User: A tryptophan on a helix, the only one in the site, marks the surface where a nanobody meets a NIPSNAP family protein from Roseibium.

The target sequence is: MLYDHRTYTCRPGTIKKHLKLYGEHGYDVQRKHLGQPVVYGAVESGNVNSYVHIWVYKDAADRAQRRAALGADPAWQAYLTKSADAAFLVSQVNQLMLPTAFFDPSET

The starting nanobody is: EVQLVESGGGLVQTGDSLRLSCAASGSTSNIFLMAWFRQAPGKQRELVARVLSDGDIKYADFAKVRFTISRDTAKQTVYLQMSSLRPEDTAVYYCAVIRDDNLYWGQGTQVTVSS

Folding the sequences together gives this model.
Amino acid sequence: MLYDHRTYTCRPGTIKKHLKLYGEHGYDVQRKHLGQPVVYGAVESGNVNSYVHIWVYKDAADRAQRRAALGADPAWQAYLTKSADAAFLVSQVNQLMLPTAFFDPSET
Amino acid sequence: EVQLVESGGGLVQTGDSLRLSCAASGSTSNIFLMAWFRQAPGKQRELVARVLSDGDIKYADFAKVRFTISRDTAKQTVYLQMSSLRPEDTAVYYCAVIRDDNLYWGQGTQVTVSS
Repeated sequence: MLYDHRTYTCRPGTIKKHLKLYGEHGYDVQRKHLGQPVVYGAVESGNVNSYVHIWVYKDAADRAQRRAALGADPAWQAYLTKSADAAFLVSQVNQLMLPTAFFDPSET
Repeated sequence: EVQLVESGGGLVQTGDSLRLSCAASGSTSNIFLMAWFRQAPGKQRELVARVLSDGDIKYADFAKVRFTISRDTAKQTVYLQMSSLRPEDTAVYYCAVIRDDNLYWGQGTQVTVSS
């Protein structure tokens, strides 16, 4: 199991507009290739202009294969173009994580 | 990871031309989009022009006539040729790249157009 924890930050006042754009144009095609995310949530306290989404893969090879398929999908490319043109996103950070021995991800 | 280095900014007079460059280095395979944005004092960052990996180009309305975006795929470099510059073009100009679904920003280069 390999987790990809992603934190994306939007310009102040734009996160609702960005998430609307993503929900309309990006979410379905991203799920088509990456599967159901473990978490997808807007930050409620702290940097409220950010959101977190976590994806799960079998291993690094699975992640590379599924992300390559996503990147080749014209619907995903159309979303990325719309997102870039809107310029709501300021930064994107990710951390690859492994489950700990005491944590069973299938129980959540 | 992509590092972006902008150059070519400076102080110029109304009517002058400038050419901005942005070189992408590091992991530059699978670049989907290269773009120029600008941010004037007190304004939000706005698109100037962008080019997709298939060659498709979009200009902002203010840029369509006076600015030309181009890229050198071999050097992974994007250019912005700006002509007939006006005081309202004064801004920090930022390079942006999308690679592997991630958006990367340069540090920006200042363009100042005096009357």

How should I read the changes made to it?

Advisor: Each round alters the baseline, meaning the best design so far, and is compared with it. Every structure and binding outcome here is a computational prediction, not a measurement. Numbering is sequential along each chain and follows no antibody scheme.

User: The first round changes F to W at position 32 in CDR1 and L to A at position 103 in CDR3. F32 rests on target Q77, L80 and T81, while L103 touches target L89 and makes a backbone hydrogen bond to Q92. What happens?

Advisor: Predicted affinity is far lower, so the baseline stays. The variant has no reliable placement on the target, and neither change can be blamed separately.

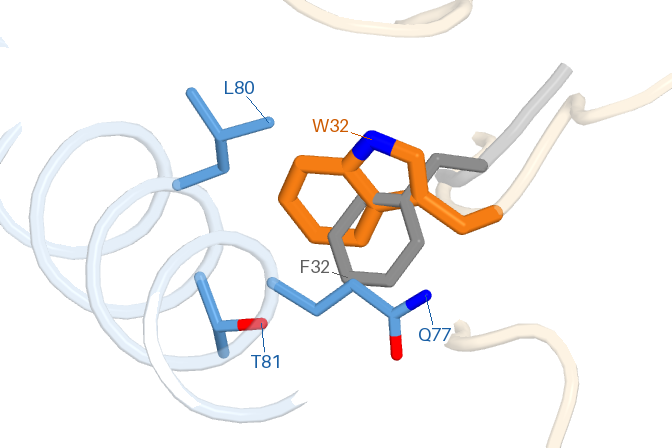
F to W at position 32 beside target Q77, L80 and T81, with the old side chain gray, the new one orange and target residues blue. Only one of the repeated predictions is pictured each time, with dashes for its possible hydrogen bonds; the description keeps to bonds found in a majority of the models.

User: Next come R to K at position 50 in CDR2 and D to L at position 101 in CDR3. R50 forms a salt bridge with target D85. D101 forms one with target R67, hydrogen bonds to W76, touches W76 and L80, and bonds through its backbone to Q92.

Advisor: This is a poorer predicted binder, and it is dropped. Its binding geometry is uncertain. Leucine cannot reproduce aspartate's polar contacts and lysine offers fewer hydrogen bonds than arginine, so either could contribute.

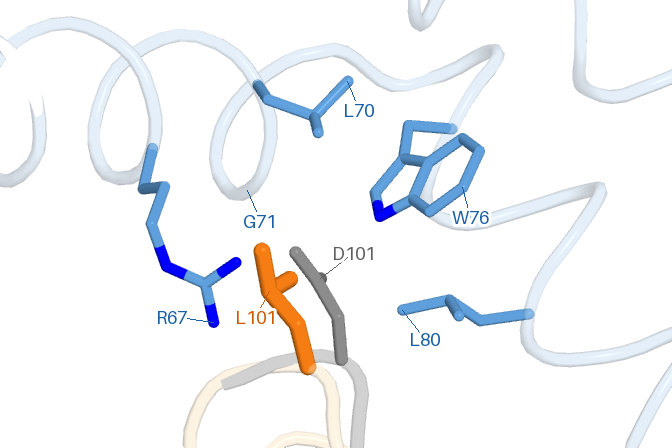
D to L at position 101, with target R67, W76 and L80.

User: What about D to I at position 101 alone, replacing that same partner of target R67 and W76?

Advisor: It is predicted to bind worse, so D101 stays. Isoleucine lies against target R67, L70 and W76, but the salt bridge and hydrogen bonds vanish, as does the backbone bond from binder D100 to target R67. Nonpolar contact seems a poor substitute for polar bonding here.

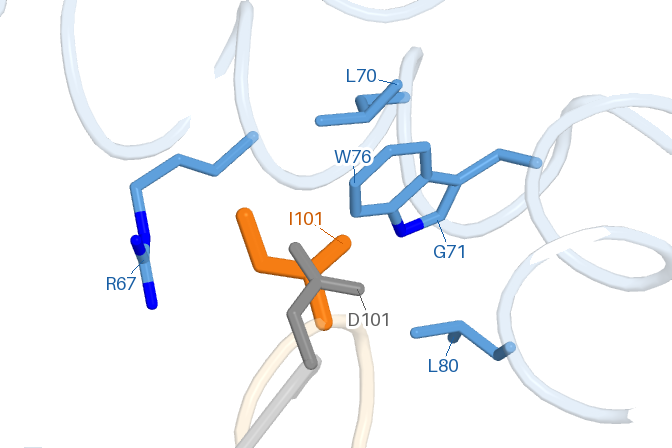
D to I at position 101, among target R67, L70 and W76.

User: Suppose CDR3 takes I to A at position 98 and L to V at position 103. I98 touches target L80, and L103 meets target L89 and Q92.

Advisor: The modelled interface deteriorates, and neither change is kept. A98 has no lasting contact, V103 only grazes target Q92, and the contacts of binder D100 and D101 rearrange. The shorter side chains probably fail to reach the surface, though their separate costs are unknown.

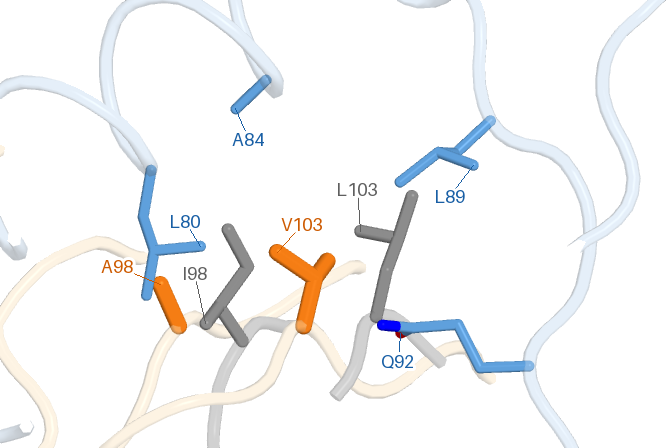
I to A at position 98 and L to V at position 103, with target L80, L89 and Q92.

User: How about L to I at position 33 with D to G at position 100? L33 sits against target A84, and the backbone of D100 hydrogen bonds to target R67.

Advisor: Predicted affinity is about the same, and the baseline holds. I33 touches target L80, while the G100 backbone bonds to target W76. Binder D101 loses its hydrogen bond to target W76 but gains a backbone bond to Y8, and binder N102 reaches target R67. Gains and losses may cancel.

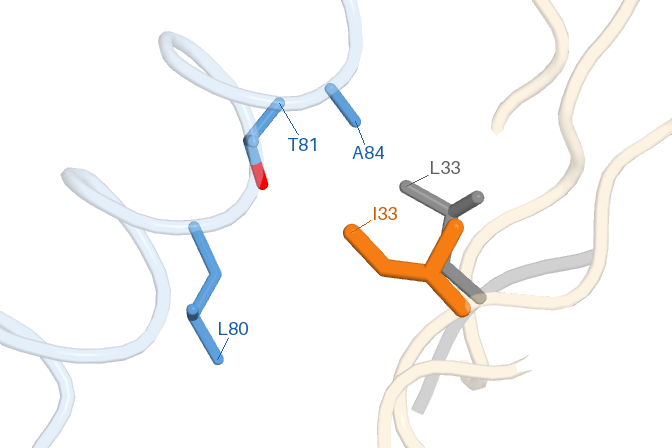
L to I at position 33, near target L80, T81 and A84.

User: Another round pairs K to N at position 58 with N to T at position 102. K58 has a salt bridge to target D85, and N102 a hydrogen bond to target R6.

Advisor: The pair is far inferior by the score and is discarded. No dependable complex emerges. Losing the positive charge beside target D85 could matter, as could shortening the partner of target R6.

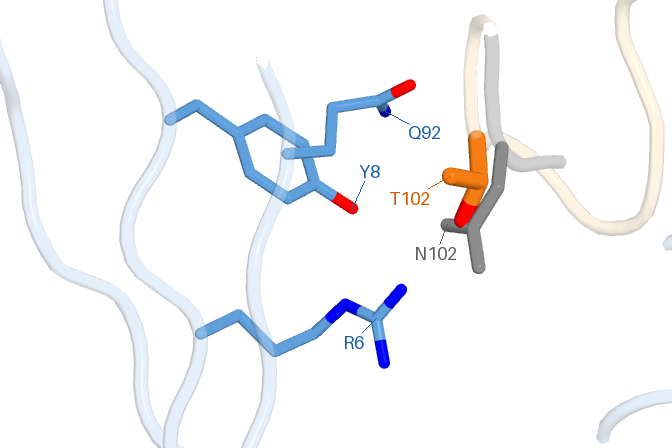
N to T at position 102, overlaid on the earlier design's pose, with target R6, Y8 and Q92.

User: And L to V at position 33 by itself, where leucine touches target A84?

Advisor: Predicted affinity is lower, so leucine remains. Valine still meets A84, but binder I98 loses target L80 and binder D101 loses its hydrogen bond to target W76. The smaller residue may give CDR3 less support.

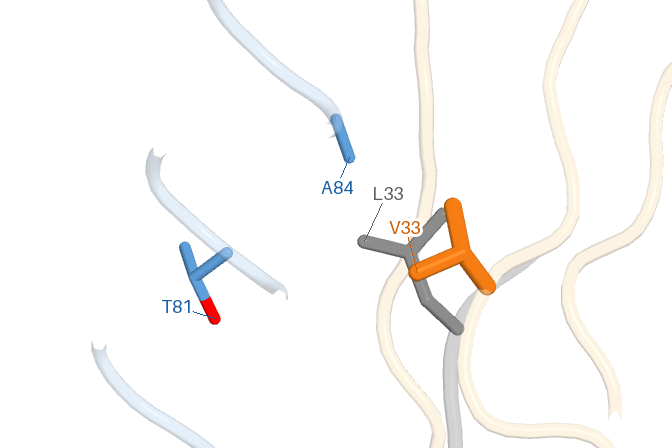
L to V at position 33, beside target T81 and A84.

User: Now take M to S at position 34 and L to Q at position 52. M34 has no persistent target contact, and L52 just brushes target T81.

Advisor: The variant is a better predicted binder, and both changes enter the baseline. Q52 hydrogen bonds to target T81, while S34 stays out of contact. Binder R50 also settles against target T81, and binder N102 against target Q92. An amide plausibly suits the threonine hydroxyl better than leucine does, but an indirect effect of S34 cannot be excluded.

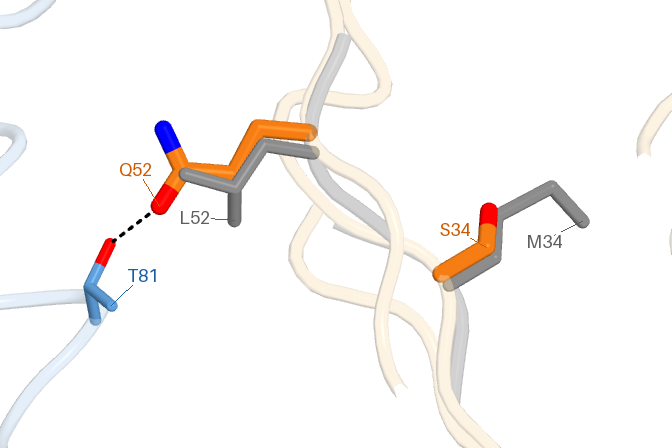
L to Q at position 52 and M to S at position 34, with target T81.

User: What does L to W at position 103 do? In this baseline, the leucine's only contact is its backbone bond to target Q92.

Advisor: The modelled interface improves greatly, making this the baseline. W103 keeps that bond and spreads across target S83, A84 and L89. The nanobody shifts, and its framework Q44 hydrogen bonds to target R11 and the backbone of P12, although some CDR contacts are lost. The broad indole ring probably covers a patch that leucine cannot span.

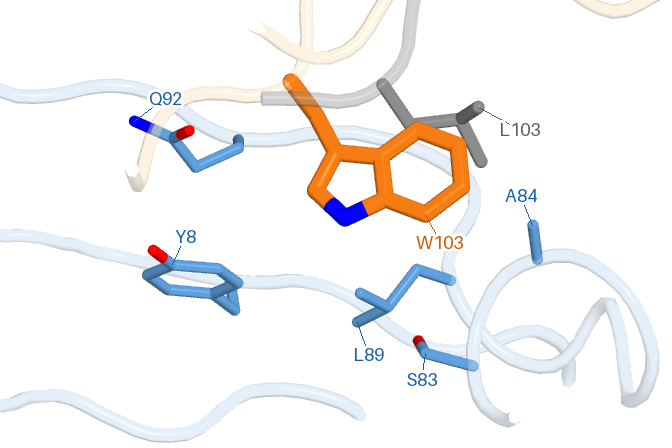
L to W at position 103, with target S83, A84, L89 and Q92.

User: Then come R to Y at position 50 and D to N at position 100. R50 pairs with target D85, and the D100 backbone now bonds to target W76.

Advisor: That design is predicted to bind far worse and is set aside. It cannot be placed with confidence. Removing a positive partner of target D85 is a plausible cause, but the accompanying change prevents a firm assignment.

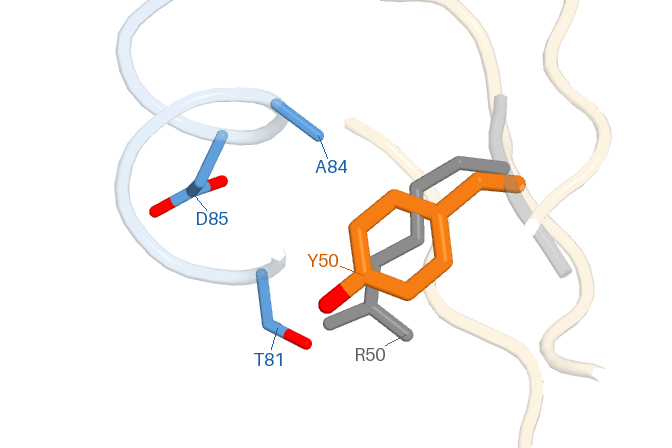
R to Y at position 50, near target T81, A84 and D85.

User: What if F to W at position 32 comes with D to S at position 100? F32 lies on target Q77 and L80, and D100 has its backbone bond to target W76.

Advisor: The two designs are roughly level by the score, so the baseline is unchanged. W32 retains both contacts and hydrogen bonds to target T81 and the Q77 backbone. S100 keeps the backbone bond and also engages target R67. The extra bonds bring no evident gain, but tryptophan appears tolerable at 32, at least in this combination.

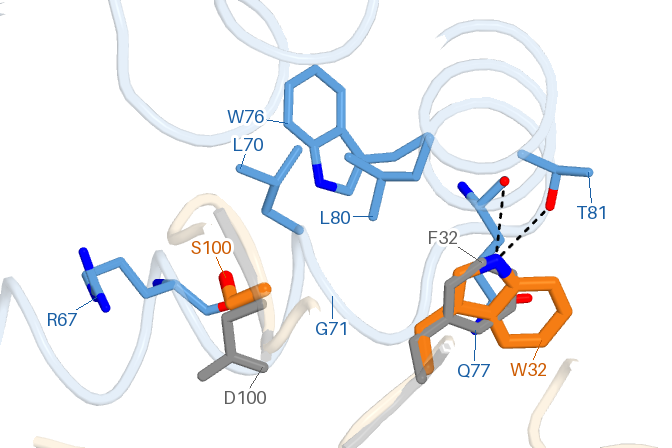
F to W at position 32 and D to S at position 100, with target R67, W76, Q77, L80 and T81.

User: Consider D to E at position 101. The aspartate now has salt bridges to target R6 and R67, backbone bonds to R6 and Y8, and contact with R67, L70 and W76.

Advisor: Predicted affinity hardly moves, and D101 is retained. Glutamate preserves those interactions and also leans on target R6, but its charge comes close to target D4. Repulsion between the acids may offset the added contact.

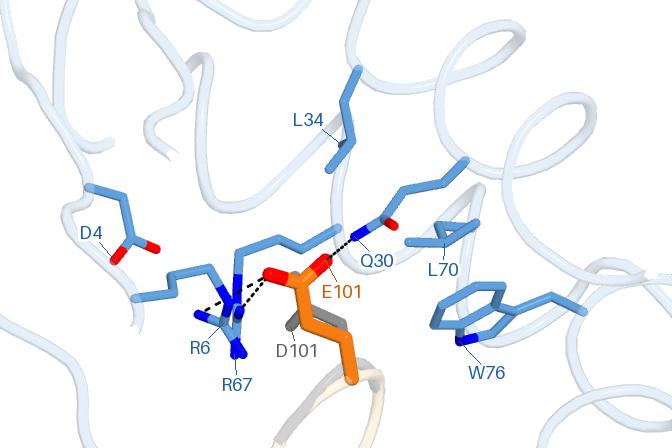
D to E at position 101, among target D4, R6, R67 and W76.

User: How does F to L at position 32 fare, where the ring covers target Q77 and L80?

Advisor: It gives a much poorer predicted binder and is not kept. Leucine touches both residues, yet binder D101 loses its bonds to target R6, and binder D100 its bond to target W76. The aromatic ring may help seat the nanobody so that CDR3 reaches its partners.

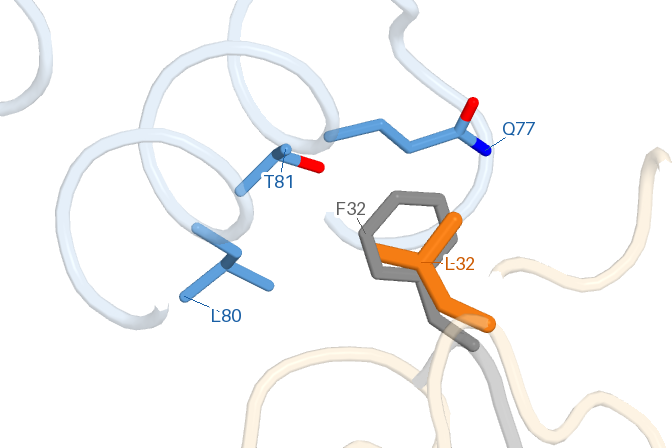
F to L at position 32, beside target Q77, L80 and T81.

User: And D to A at position 101, replacing the acid that bridges target R6 and R67?

Advisor: By the score it is inferior, so the baseline stands. Alanine touches target L70 and W76 but makes none of the aspartate's polar bonds, and binder F32 loses target L80. As with isoleucine, a side chain unable to hydrogen bond seems ill suited here.

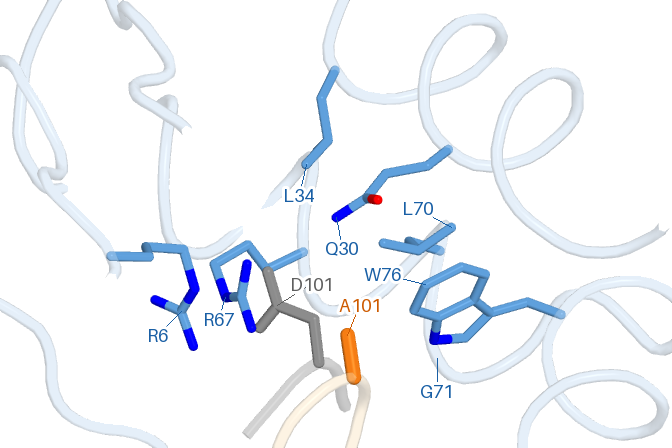
D to A at position 101, with target R6, R67, L70 and W76.

User: What follows from F to I at position 32, again starting from contact with target Q77 and L80?

Advisor: The modelled interface deteriorates sharply, and F32 stays. Isoleucine reaches only Q77, while binder D101 loses its bonds to target R6 and Y8. Hydrophobicity alone appears insufficient, perhaps because a branched chain cannot lie along the helix as a flat ring does.

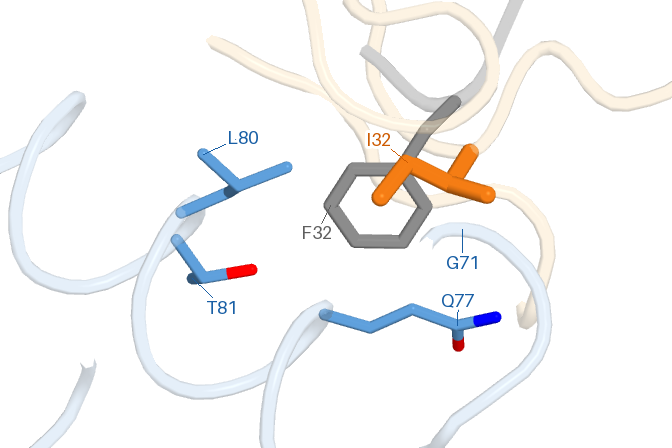
F to I at position 32, near target Q77, L80 and T81.

User: What about D to S at position 101, where the aspartate bonds to target R6, Y8 and R67 and touches L70 and W76?

Advisor: Predicted affinity is higher, and S101 joins the baseline. Serine rests against target W76 and hydrogen bonds to it, while the backbone of binder D100 switches from target W76 to R67. The salt bridges at 101 are gone, so the contacts do not fully explain the gain. A small hydroxyl may supply the bond that alanine lacks without the cost of stripping water from a charge.

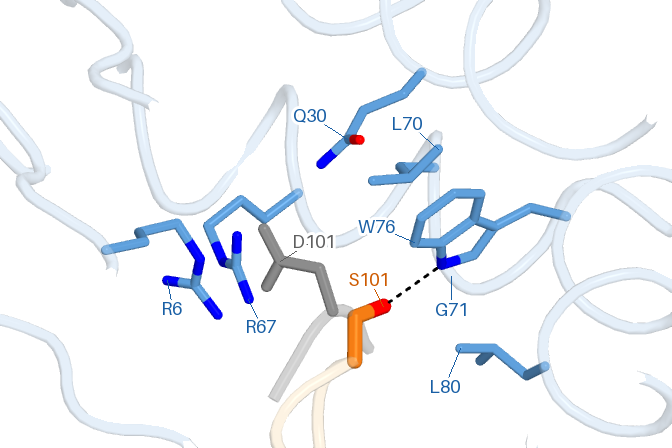
D to S at position 101, among target R6, R67 and W76.

User: Take F to A at position 32, with phenylalanine still on target Q77 and L80. What is the result?

Advisor: The nanobody is predicted to bind much worse, and the change is rejected. Alanine makes no stable target contact, and binder W103 loses target L89. A methyl group probably leaves this stretch of helix uncovered and loosens the fit elsewhere.

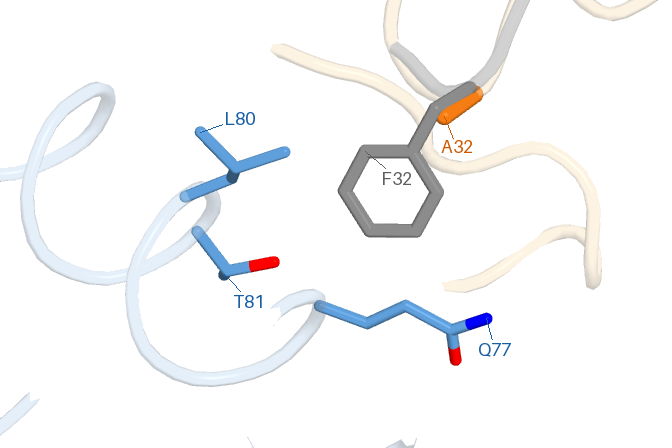
F to A at position 32, with target Q77, L80 and T81.

User: How do D to R at position 100 and N to D at position 102 fare together? The D100 backbone bonds to target R67, and N102 hydrogen bonds to target R6, R67 and Q92.

Advisor: Predicted binding is essentially unchanged, and neither is adopted. R100 keeps the backbone bond. D102 forms salt bridges with target R6 and R67 and still bonds to Q92. These may be worth little more than the hydrogen bonds they replace, or an arginine near target R67 may offset them.

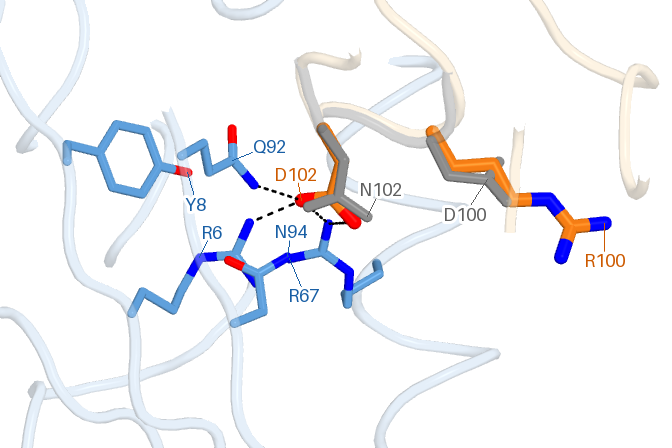
D to R at position 100 and N to D at position 102, with target R6, R67 and Q92.

User: Which design is best overall?

Advisor: It carries M to S at position 34, L to Q at position 52, D to S at position 101 and L to W at position 103. Its predicted affinity is far higher than that of the start, and its interface is modelled with confidence.

Its sequence is: EVQLVESGGGLVQTGDSLRLSCAASGSTSNIFLSAWFRQAPGKQRELVARVQSDGDIKYADFAKVRFTISRDTAKQTVYLQMSSLRPEDTAVYYCAVIRDSNWYWGQGTQVTVSS

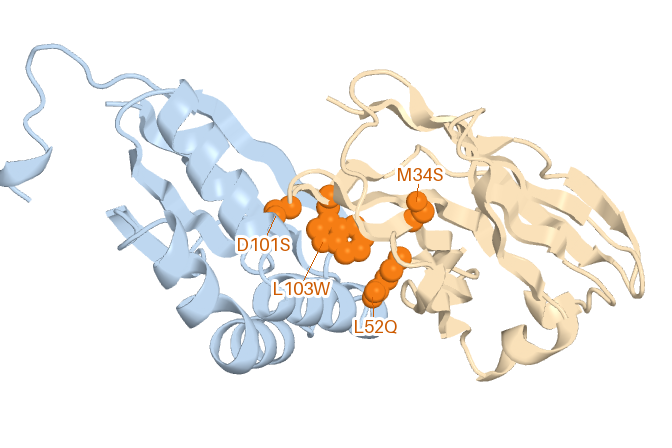
The whole final complex, with the target pale blue, the binder pale orange and side chains that differ from the start as orange spheres.

User: So what does this target want from a binder?

Advisor: The predictions favor aromatic side chains at two binder positions: a ring at 32 against target Q77 and L80, and tryptophan at 103 over target A84, L89 and Q92. Binder L33 and I98 add nonpolar contact on the helix. The framework takes part too, with F37 on target A87, W105 on target L89, V90 and S91, and Q44 and R45 beside target R11.

They also favor well placed polar groups. Position 101 does best with serine next to target W76, with acids as the next choice, and position 102 suits asparagine, or perhaps aspartate, near target R6, R67 and Q92. Glutamine at 52 facing target T81 and positive residues at 50 and 58 facing target D85 look useful, though that evidence comes from paired changes. Position 100 binds mainly through its backbone and seems permissive.

The predictions argue against aliphatic residues at 32, nonpolar ones at 101 and valine at 33. Less certainly, they discourage shrinking 98 or 103 and removing the positive charges that meet target D85.